# Varying a minibinder against a flavin reductase-like protein

The starting design was an 82-residue helical minibinder, modelled against a flavin reductase like domain-containing protein. Every structure and binding effect described here came from prediction rather than measurement.

Target sequence: MARHPVAVDSLAEPGALFRDAMSALASGVAVITARRADGRPAGLLATSIAAYSAAPASIMVSVAHASRSHPVLVEHAELFGVHLLARDQEEAARVFAGRSDDKYAELDWEWDGEVPRLAGVVSYLRCARSAVFDHYDHSVLIGDVLDGRHAGGEPLLWVRRRMDWRLSPEG

Starting binder sequence: MRTYTREELEAMTADGLYQAGFDLLAANGPDVDSSFMEPVMVFYYEDYAEAIGDDTPFDPDDADQLVDLYMYALEEIEEADR

Modelled complex:
């Protein structure tokens, strides 16, 4: 039952395997928006957005405990916006990936009631927070879809550590 | 939040270095989920590489790049907090 020694390195470490595998997982890029206790807009850039249930229509997203948006999304705001970014919104994604609230003024947005709504997105979903699950250094946020708008268009994609992809179906 | 010196970082495994960079950035700036923190690391490394005239792509398993990324990000954070 023992296997003979292999002359090459051992199997990939779990961390390295995880990073390689996740870089190959194509995802959309989303911004989750909410109103802070002080009335100003907050946003979270995310690639962990996924469908949760169809009935009720619901989504899930993970939020790091260290994120400045965490207390807003999991404690304060009952409503939040989900924005699937368009292909031409890479600069908006880079704004959220930067350090600063100073860069939020660079977005084209408006209030949809208590929810910040970004312009130009593929889809906008207004959601109610319905559940929060904590594990490790993250919370998984569940949102029930209340309404929104699907404008369509080419989505912004993240895969192989790049965002400059275009979709091109065969045929 | 604990920060590390270059000497301390150079004694770490690649997994430890990746996590140190992840934690530094998560505590200090971006409003991203954890699945988008690697893109943030890529963006920081691209800025560093451009500044030194290097076009080598980010490799999250390259210990030297992870040390350089951490030190660059820490300098940027400390400069902004001056």
């Amino acid at each position: 039952m023992a296997r003979h020694p292999v002359a090459v390195d051992s199997l990939a470490e779990p961390g390295a395997l995880f990073r390689d595998a996740m870089s190959a997982l194509a995802s959309g890029v989303a911004v989750i928006t909410a109103r802070r206790a002080d009335g100003r807009p907050a946003g979270l850039l995310a690639t962990s957005i996924a469908a949760y249930s169809a009935a009720p229509a619901s989504i899930m997203v993970s939020v790091a405990h260290a994120s400045r948006s965490h207390p807003v999304l999991v404690e304060h705001a009952e409503l939040f916006g989900v924005h699937l970014l368009a292909r031409d919104q890479e600069e908006a994604a880079r704004v959220f990936a930067g350090r600063s609230d100073d860069k939020y003024a660079e977005l084209d947005w408006e209030w949809d009631g208590e929810v910040p709504r970004l312009a130009g997105v593929v889809s906008y979903l207004r959601c109610a927070r319905s559940a929060v699950f904590d594990h490790y250094d993250h919370s998984v946020l569940i949102g029930d879809v209340l309404d929104g708008r699907h404008a369509g268009g080419e989505p912004l994609l993240w895969v192989r550590r790049r965002m400059d992809w275009r979709l091109s179906p065969e045929g | 939040m604990r920060t590390y010196t270059r000497e301390e970082l150079e004694a770490m495994t690649a997994d430890g270095l990746y996590q140190a960079g992840f934690d530094l950035l998560a505590a200090n700036g971006p409003d991203v989920d954890s699945s988008f923190m690697e893109p943030v690391m890529v963006f920081y490394y691209e800025d560093y590489a451009e500044a030194i005239g290097d076009d080598t792509p980010f490799d999250p398993d390259d210990a030297d790049q992870l040390v350089d990324l951490y030190m660059y990000a820490l300098e940027e954070i400390e400069e902004a907090d001056r």

The binder's loop from Gly29 to Asp33 lay along a target strand, forming backbone hydrogen bonds with target Leu45. Helix 3 followed, running past the target's Thr47, Ala97, Trp158 and Arg161. At the edges, binder Asp15 and Asp61 formed salt bridges with target Arg19, and binder Asp81 with target Arg99.

## 1. Ser34 to Asp

Binder Ser34, in helix 3, rested against target His138 and hydrogen-bonded to it. With Asp there, the variant ranked about level with the start, which remained the running best. Asp only grazed the histidine, suggesting that the hydrogen bond was dispensable.

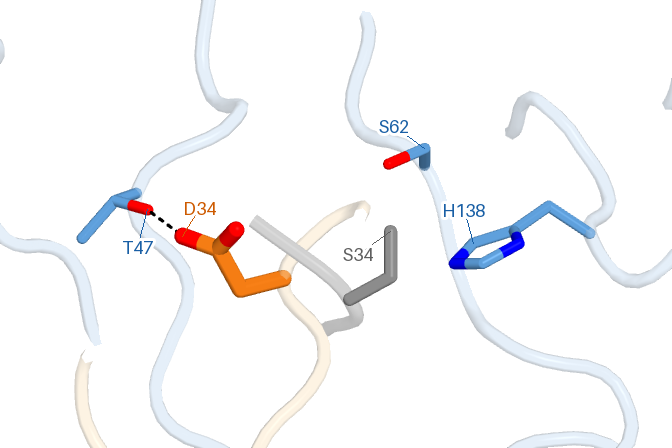
Ser34 to Asp near target Thr47, Ser62 and His138, with the old side chain gray, the new one orange and target residues blue. Each close-up shows one of several predicted models, with close polar atoms joined by dashes; the text goes by what most predictions agree on, which may be fewer bonds.

## 2. Gly29 to His and Phe36 to Ala

In the binder's loop, Gly29 made a backbone hydrogen bond to target Arg68, while Phe36 in helix 3 touched target Val29, Leu45, Thr47 and Ala97. Mutating them to His and Ala made predicted binding far stronger, and this variant became the running best.

His29 hydrogen-bonded to the backbone of target Ala97 and lay against Gly98 and Arg99. Ala36 sat on target Leu45 and Ala46. Nearby, binder Pro30 gained a backbone hydrogen bond with target Arg68, and binder Asp31 traded its bonds to target Ser69 for contact with Lys103. The loop may have settled into a better fit, though neither mutation can be credited alone.

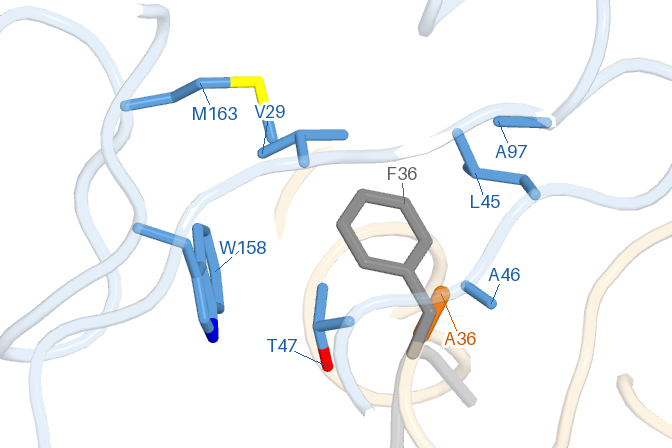
Phe36 to Ala among target residues including Val29, Leu45, Ala46, Thr47 and Ala97.

## 3. Glu38 to Asp

From helix 3, binder Glu38 touched target Trp158 and formed a salt bridge with Arg161. Shortening it to Asp had a negative predicted effect. Asp kept the tryptophan contact but lost the arginine, probably because its carboxylate could not reach as far.

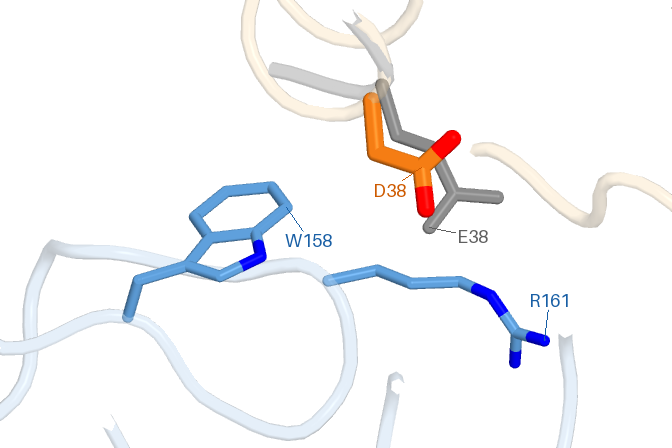
Glu38 to Asp beside target Trp158 and Arg161.

## 4. Asp33 to Leu

Binder loop residue Asp33 lay against target Leu44 and Ala46, paired backbones with Leu45 and hydrogen-bonded to the backbone of Ala64. The Leu variant ranked lower than the running best. Leu added contact with target Val63 but gave up the Ala64 bond, and the loop lost a backbone bond and a salt bridge to target Arg68. Extra nonpolar contact apparently did not repay these polar losses.

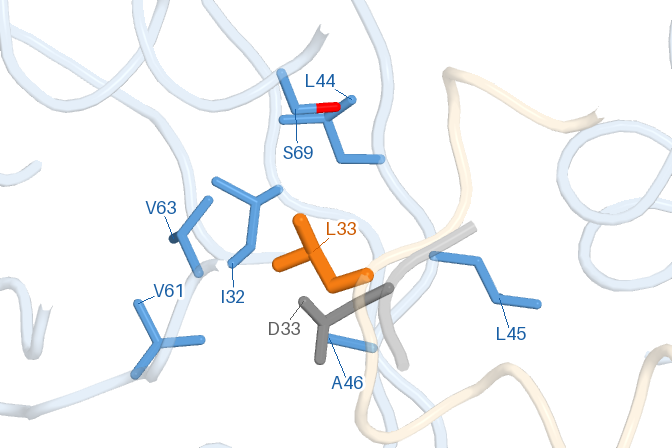
Asp33 to Leu, with target residues including Leu44, Leu45, Ala46 and Val63.

## 5. His29 to Met

Binder His29 met the target from Ala97 to Arg99. Replacing it with Met left predicted binding essentially unchanged, so His stayed. Met touched only target Arg99, while binder Phe43 gained contact with target Glu90 and Ala93. The histidine's hydrogen bond therefore seemed replaceable.

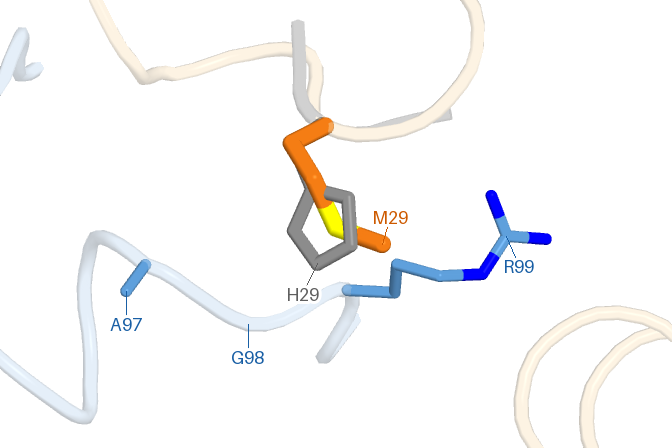
His29 to Met alongside target Ala97, Gly98 and Arg99.

## 6. Glu38 to Phe

Binder Glu38, which contacted target Trp158 and Arg161, was next exchanged for aromatic Phe. Predicted binding was weaker. Like Asp, Phe retained only the tryptophan contact. Both results suggested that the salt bridge mattered, and that it needed length as well as negative charge.

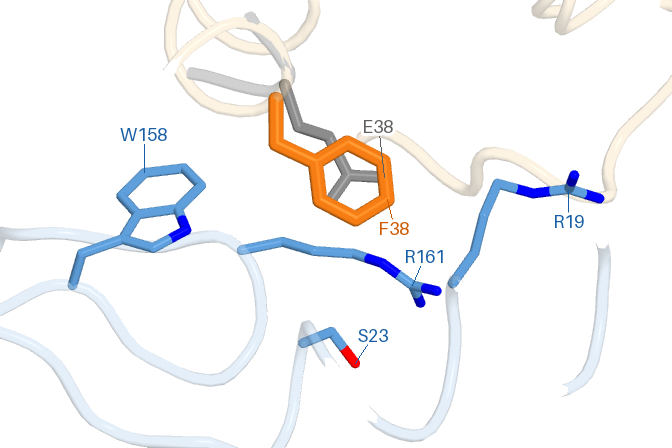
Glu38 to Phe near target Arg19, Ser23, Trp158 and Arg161.

## 7. Asp31 to Met

Asp31, in the binder's loop, formed salt bridges with target Arg68 and Lys103 and a backbone hydrogen bond with Leu45. The predicted effect of Met was strongly negative. The backbone bond and contact with Lys103 survived, but both salt bridges vanished. A neutral side chain probably left those positive charges without a partner.

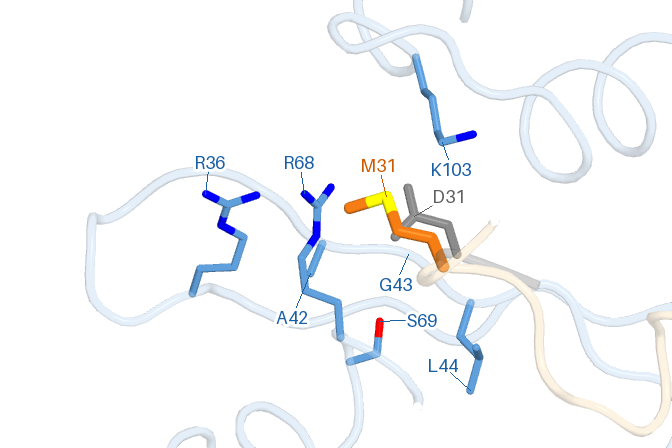
Asp31 to Met amid target residues including Leu44, Arg68 and Lys103.

## 8. Val42 to Asp and Pro60 to Glu

Binder Val42 in helix 3 touched target Trp158, and binder Pro60, in a later loop, touched target Arg161. Changing them to Asp and Glu hardly moved the ranking, and neither was kept. Asp42 still met the tryptophan, Glu60 formed a salt bridge with Arg161, and binder Asp47 formed another with target Arg94. Exposed salt bridges often add little, and binder Glu46 coming close to target Glu90 may have offset any gain.

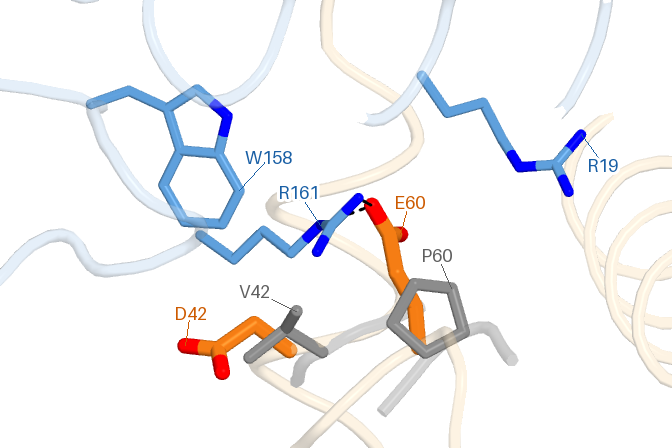
Val42 to Asp and Pro60 to Glu with target Arg19, Trp158 and Arg161.

## 9. Phe43 to Tyr

Binder Phe43, in helix 3, rested on target Arg94, Ala97 and Met163. The Tyr variant ranked about the same and was not carried forward. Its ring kept Arg94 and Ala97 but lost Met163, so the site appeared to tolerate a hydroxyl without benefiting from it.

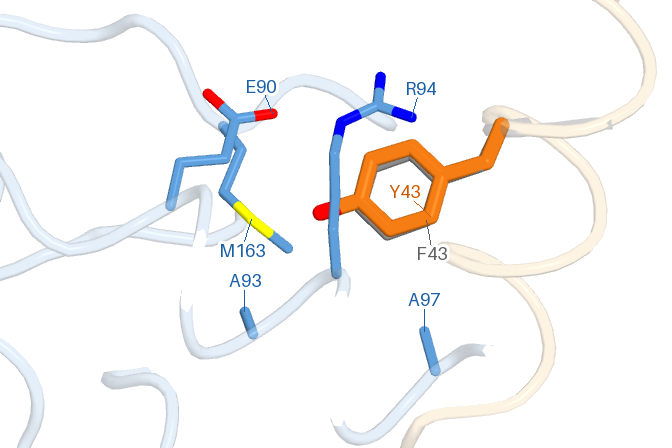
Phe43 to Tyr beside target Glu90, Ala93, Arg94, Ala97 and Met163.

## 10. Pro39 to Asn

Binder Pro39, also in helix 3, lay against target Trp158 and Met163. Mutation to Asn had a neutral predicted effect, leaving the running best as it was. Asn touched and hydrogen-bonded to the tryptophan but no longer reached the methionine, plausibly an even trade.

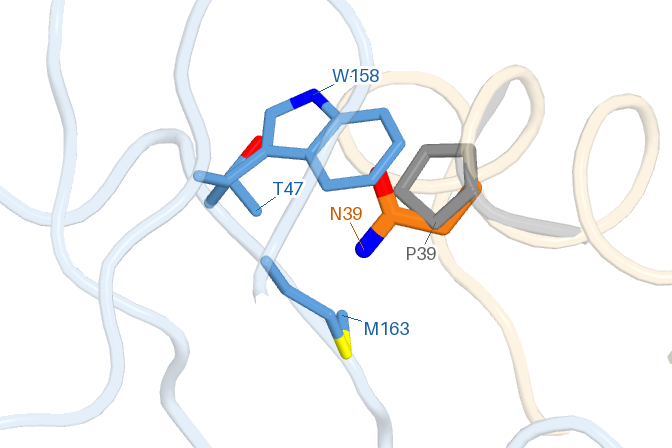
Pro39 to Asn near target Thr47, Trp158 and Met163.

## 11. Asp33 to Ile

Ile replaced binder Asp33, which lay along target Leu44 to Ala46 and bonded to the backbone of Ala64. This variant ranked far lower. As with Leu, contact with target Val63 appeared and the Ala64 bond disappeared, again pointing to a need for a polar group. Ile's branching next to the backbone may have added strain, but the contacts did not explain the larger penalty.

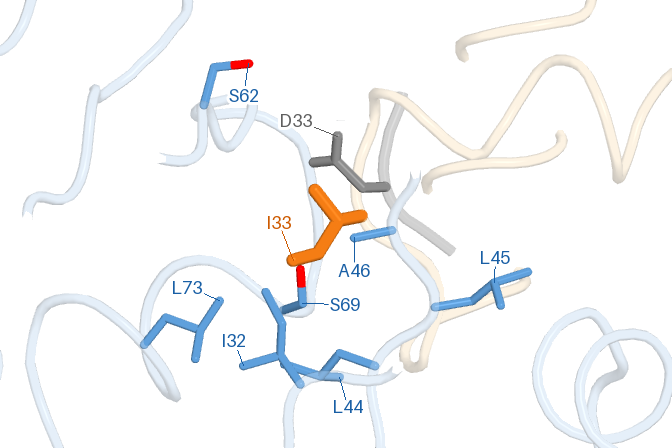
Asp33 to Ile among target residues including Leu44, Leu45, Ala46 and Ser62.

## 12. Asp31 to Glu and Ala36 to Val

Binder Asp31 bridged target Arg68 and Lys103, while binder Ala36 sat on target Leu45 and Ala46. Enlarging them to Glu and Val made predicted binding much weaker. Glu kept only the Lys103 salt bridge, and Val added contact with target Thr47. Binder Asp33 and Ser35 lost backbone hydrogen bonds to target Leu45 and Thr47, respectively. Added bulk may have displaced the segment, though this variant could not separate the two mutations.

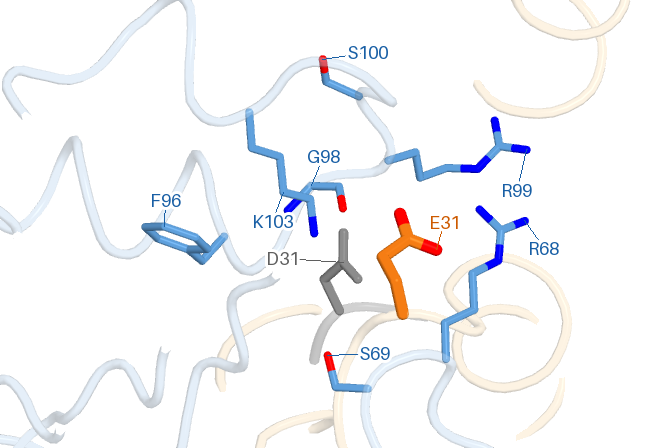
Asp31 to Glu in the double variant, with target residues including Arg68, Phe96 and Lys103.

## 13. Asn28 to Trp

At the end of helix 2, binder Asn28 hydrogen-bonded through its backbone to target Arg99. With Trp there, the design ranked lower. The bond persisted and Trp leaned on the arginine, but binder Asp31 lost its packing against target Lys103. The large ring may have disturbed the adjoining loop.

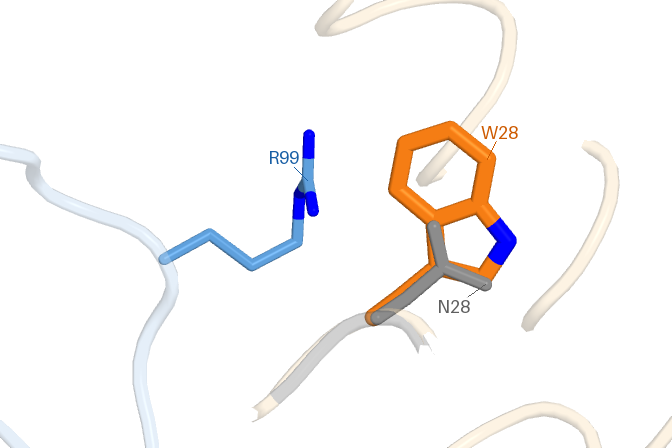
Asn28 to Trp next to target Arg99.

## 14. Asp31 to Glu

Binder Asp31, the partner of target Arg68 and Lys103, was now lengthened to Glu on its own. Predicted binding was far weaker. Glu held the Lys103 salt bridge and the backbone bond to target Leu45 but lost Arg68. Charge alone thus seemed insufficient without Asp's shorter geometry. This mutation could also account for the outcome of variant 12, leaving the effect of Val36 unresolved.

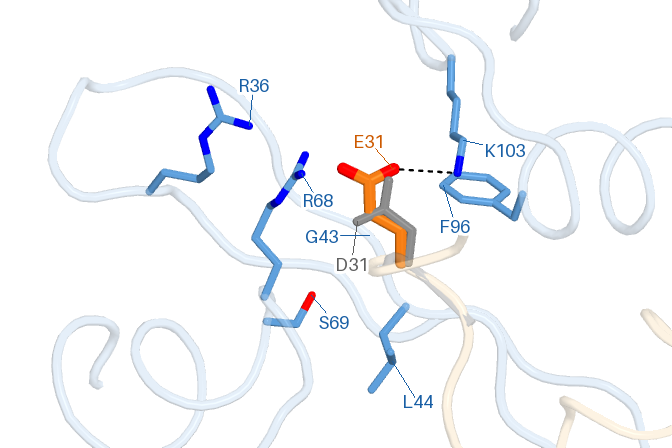
Asp31 to Glu alone, with target residues including Leu44, Arg68 and Lys103.

## 15. Asp61 to Asn

In the running best, binder loop residue Asp61 sat close to the like-charged target Asp20. The Asn variant ranked higher and became the running best. Asn touched target Ala16 and hydrogen-bonded to Arg19 and Asp20, while the backbone of binder Pro60 also bonded to Arg19. A neutral amide of similar size probably turned repulsion into attraction, although binder Asp59 now lay near target Asp20.

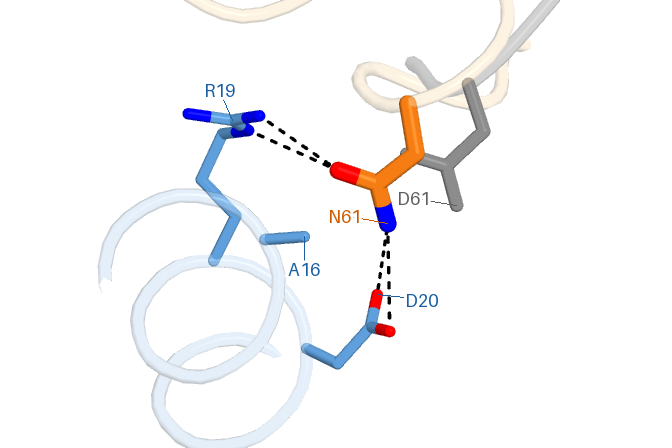
Asp61 to Asn facing target Ala16, Arg19 and Asp20.

## 16. Ser34 to Thr

Binder Ser34, still touching and hydrogen-bonded to target His138, gained a methyl group by becoming Thr. The predicted effect was negative. Thr kept both interactions, so the local contacts offered no explanation. Farther away, binder Pro60 lost its bond to target Arg19, and binder Glu46 regained a salt bridge with target Arg94.

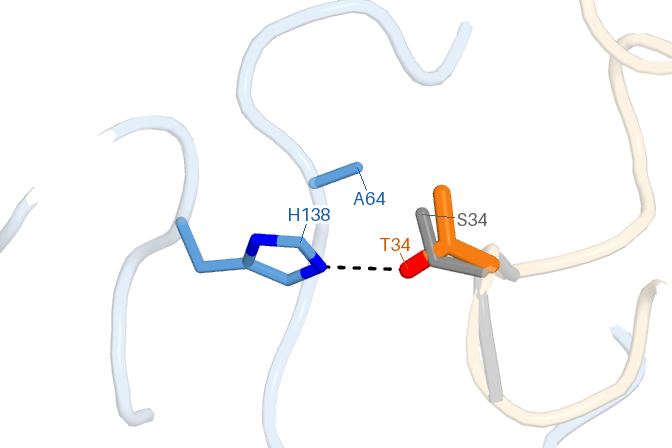
Ser34 to Thr near target Ala64 and His138.

## 17. Pro39 to Ile

Binder Pro39, lying on target Trp158 and Met163, was changed to Ile. Predicted binding was stronger, and the mutation joined the running best. Ile touched the same residues, while binder Glu38 stopped packing against target Arg161 but kept the salt bridge, and binder Pro60 lost its bond to target Arg19. Since Asn had made no difference, a better hydrophobic fit seemed a likelier cause than removal of proline alone.

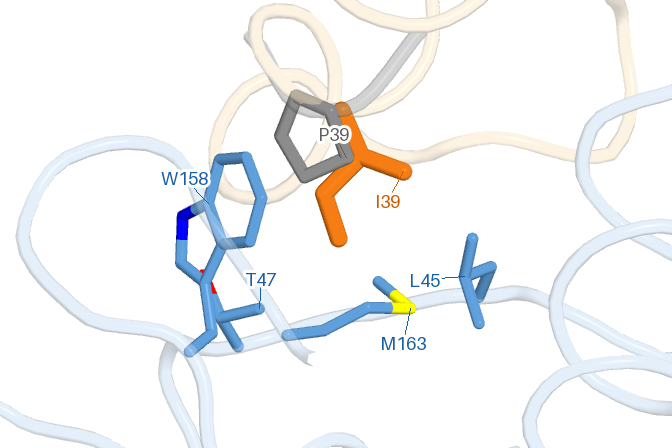
Pro39 to Ile with target Leu45, Thr47, Trp158 and Met163.

## The final design and what the target favors

Variant 17 was the overall best and ranked far higher than the start, with a confidently predicted interface. It carried Gly29 to His, Phe36 to Ala, Pro39 to Ile and Asp61 to Asn.

Final binder sequence: MRTYTREELEAMTADGLYQAGFDLLAANHPDVDSSAMEIVMVFYYEDYAEAIGDDTPFDPNDADQLVDLYMYALEEIEEADR

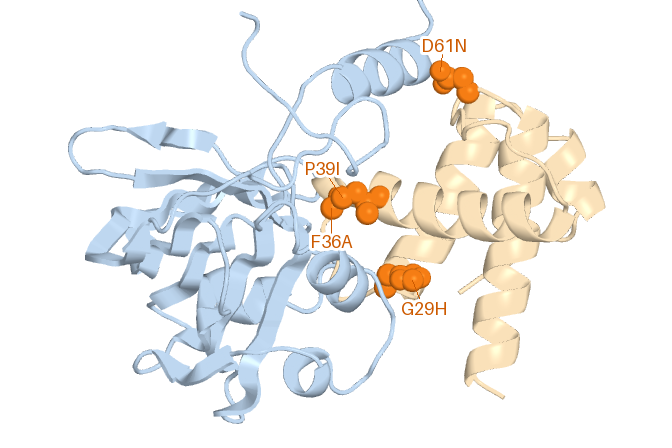
The final complex, with the target pale blue, the binder pale orange and side chains that differ from the start as orange spheres.

The predictions favored a binder loop paired with the backbone of target Leu45 and anchored by two aspartates: Asp31 between target Arg68 and Lys103, and Asp33 bonded to the backbone of target Ala64. Binder His29 and a small Ala36 were favored as a pair, with Met serving about as well at 29.

Along binder helix 3, they favored a long acidic Glu38 for target Arg161 and a hydrophobic Ile39 for target Trp158 and Met163, and accepted Phe or Tyr at 43. At binder position 61, a neutral amide suited target Arg19 and Asp20 better than an acid.

The binder changes to avoid, by these predictions, were longer side chains at 31, aliphatic ones at 33, Trp at 28, Thr at 34, and replacements at 38 that gave up the salt bridge.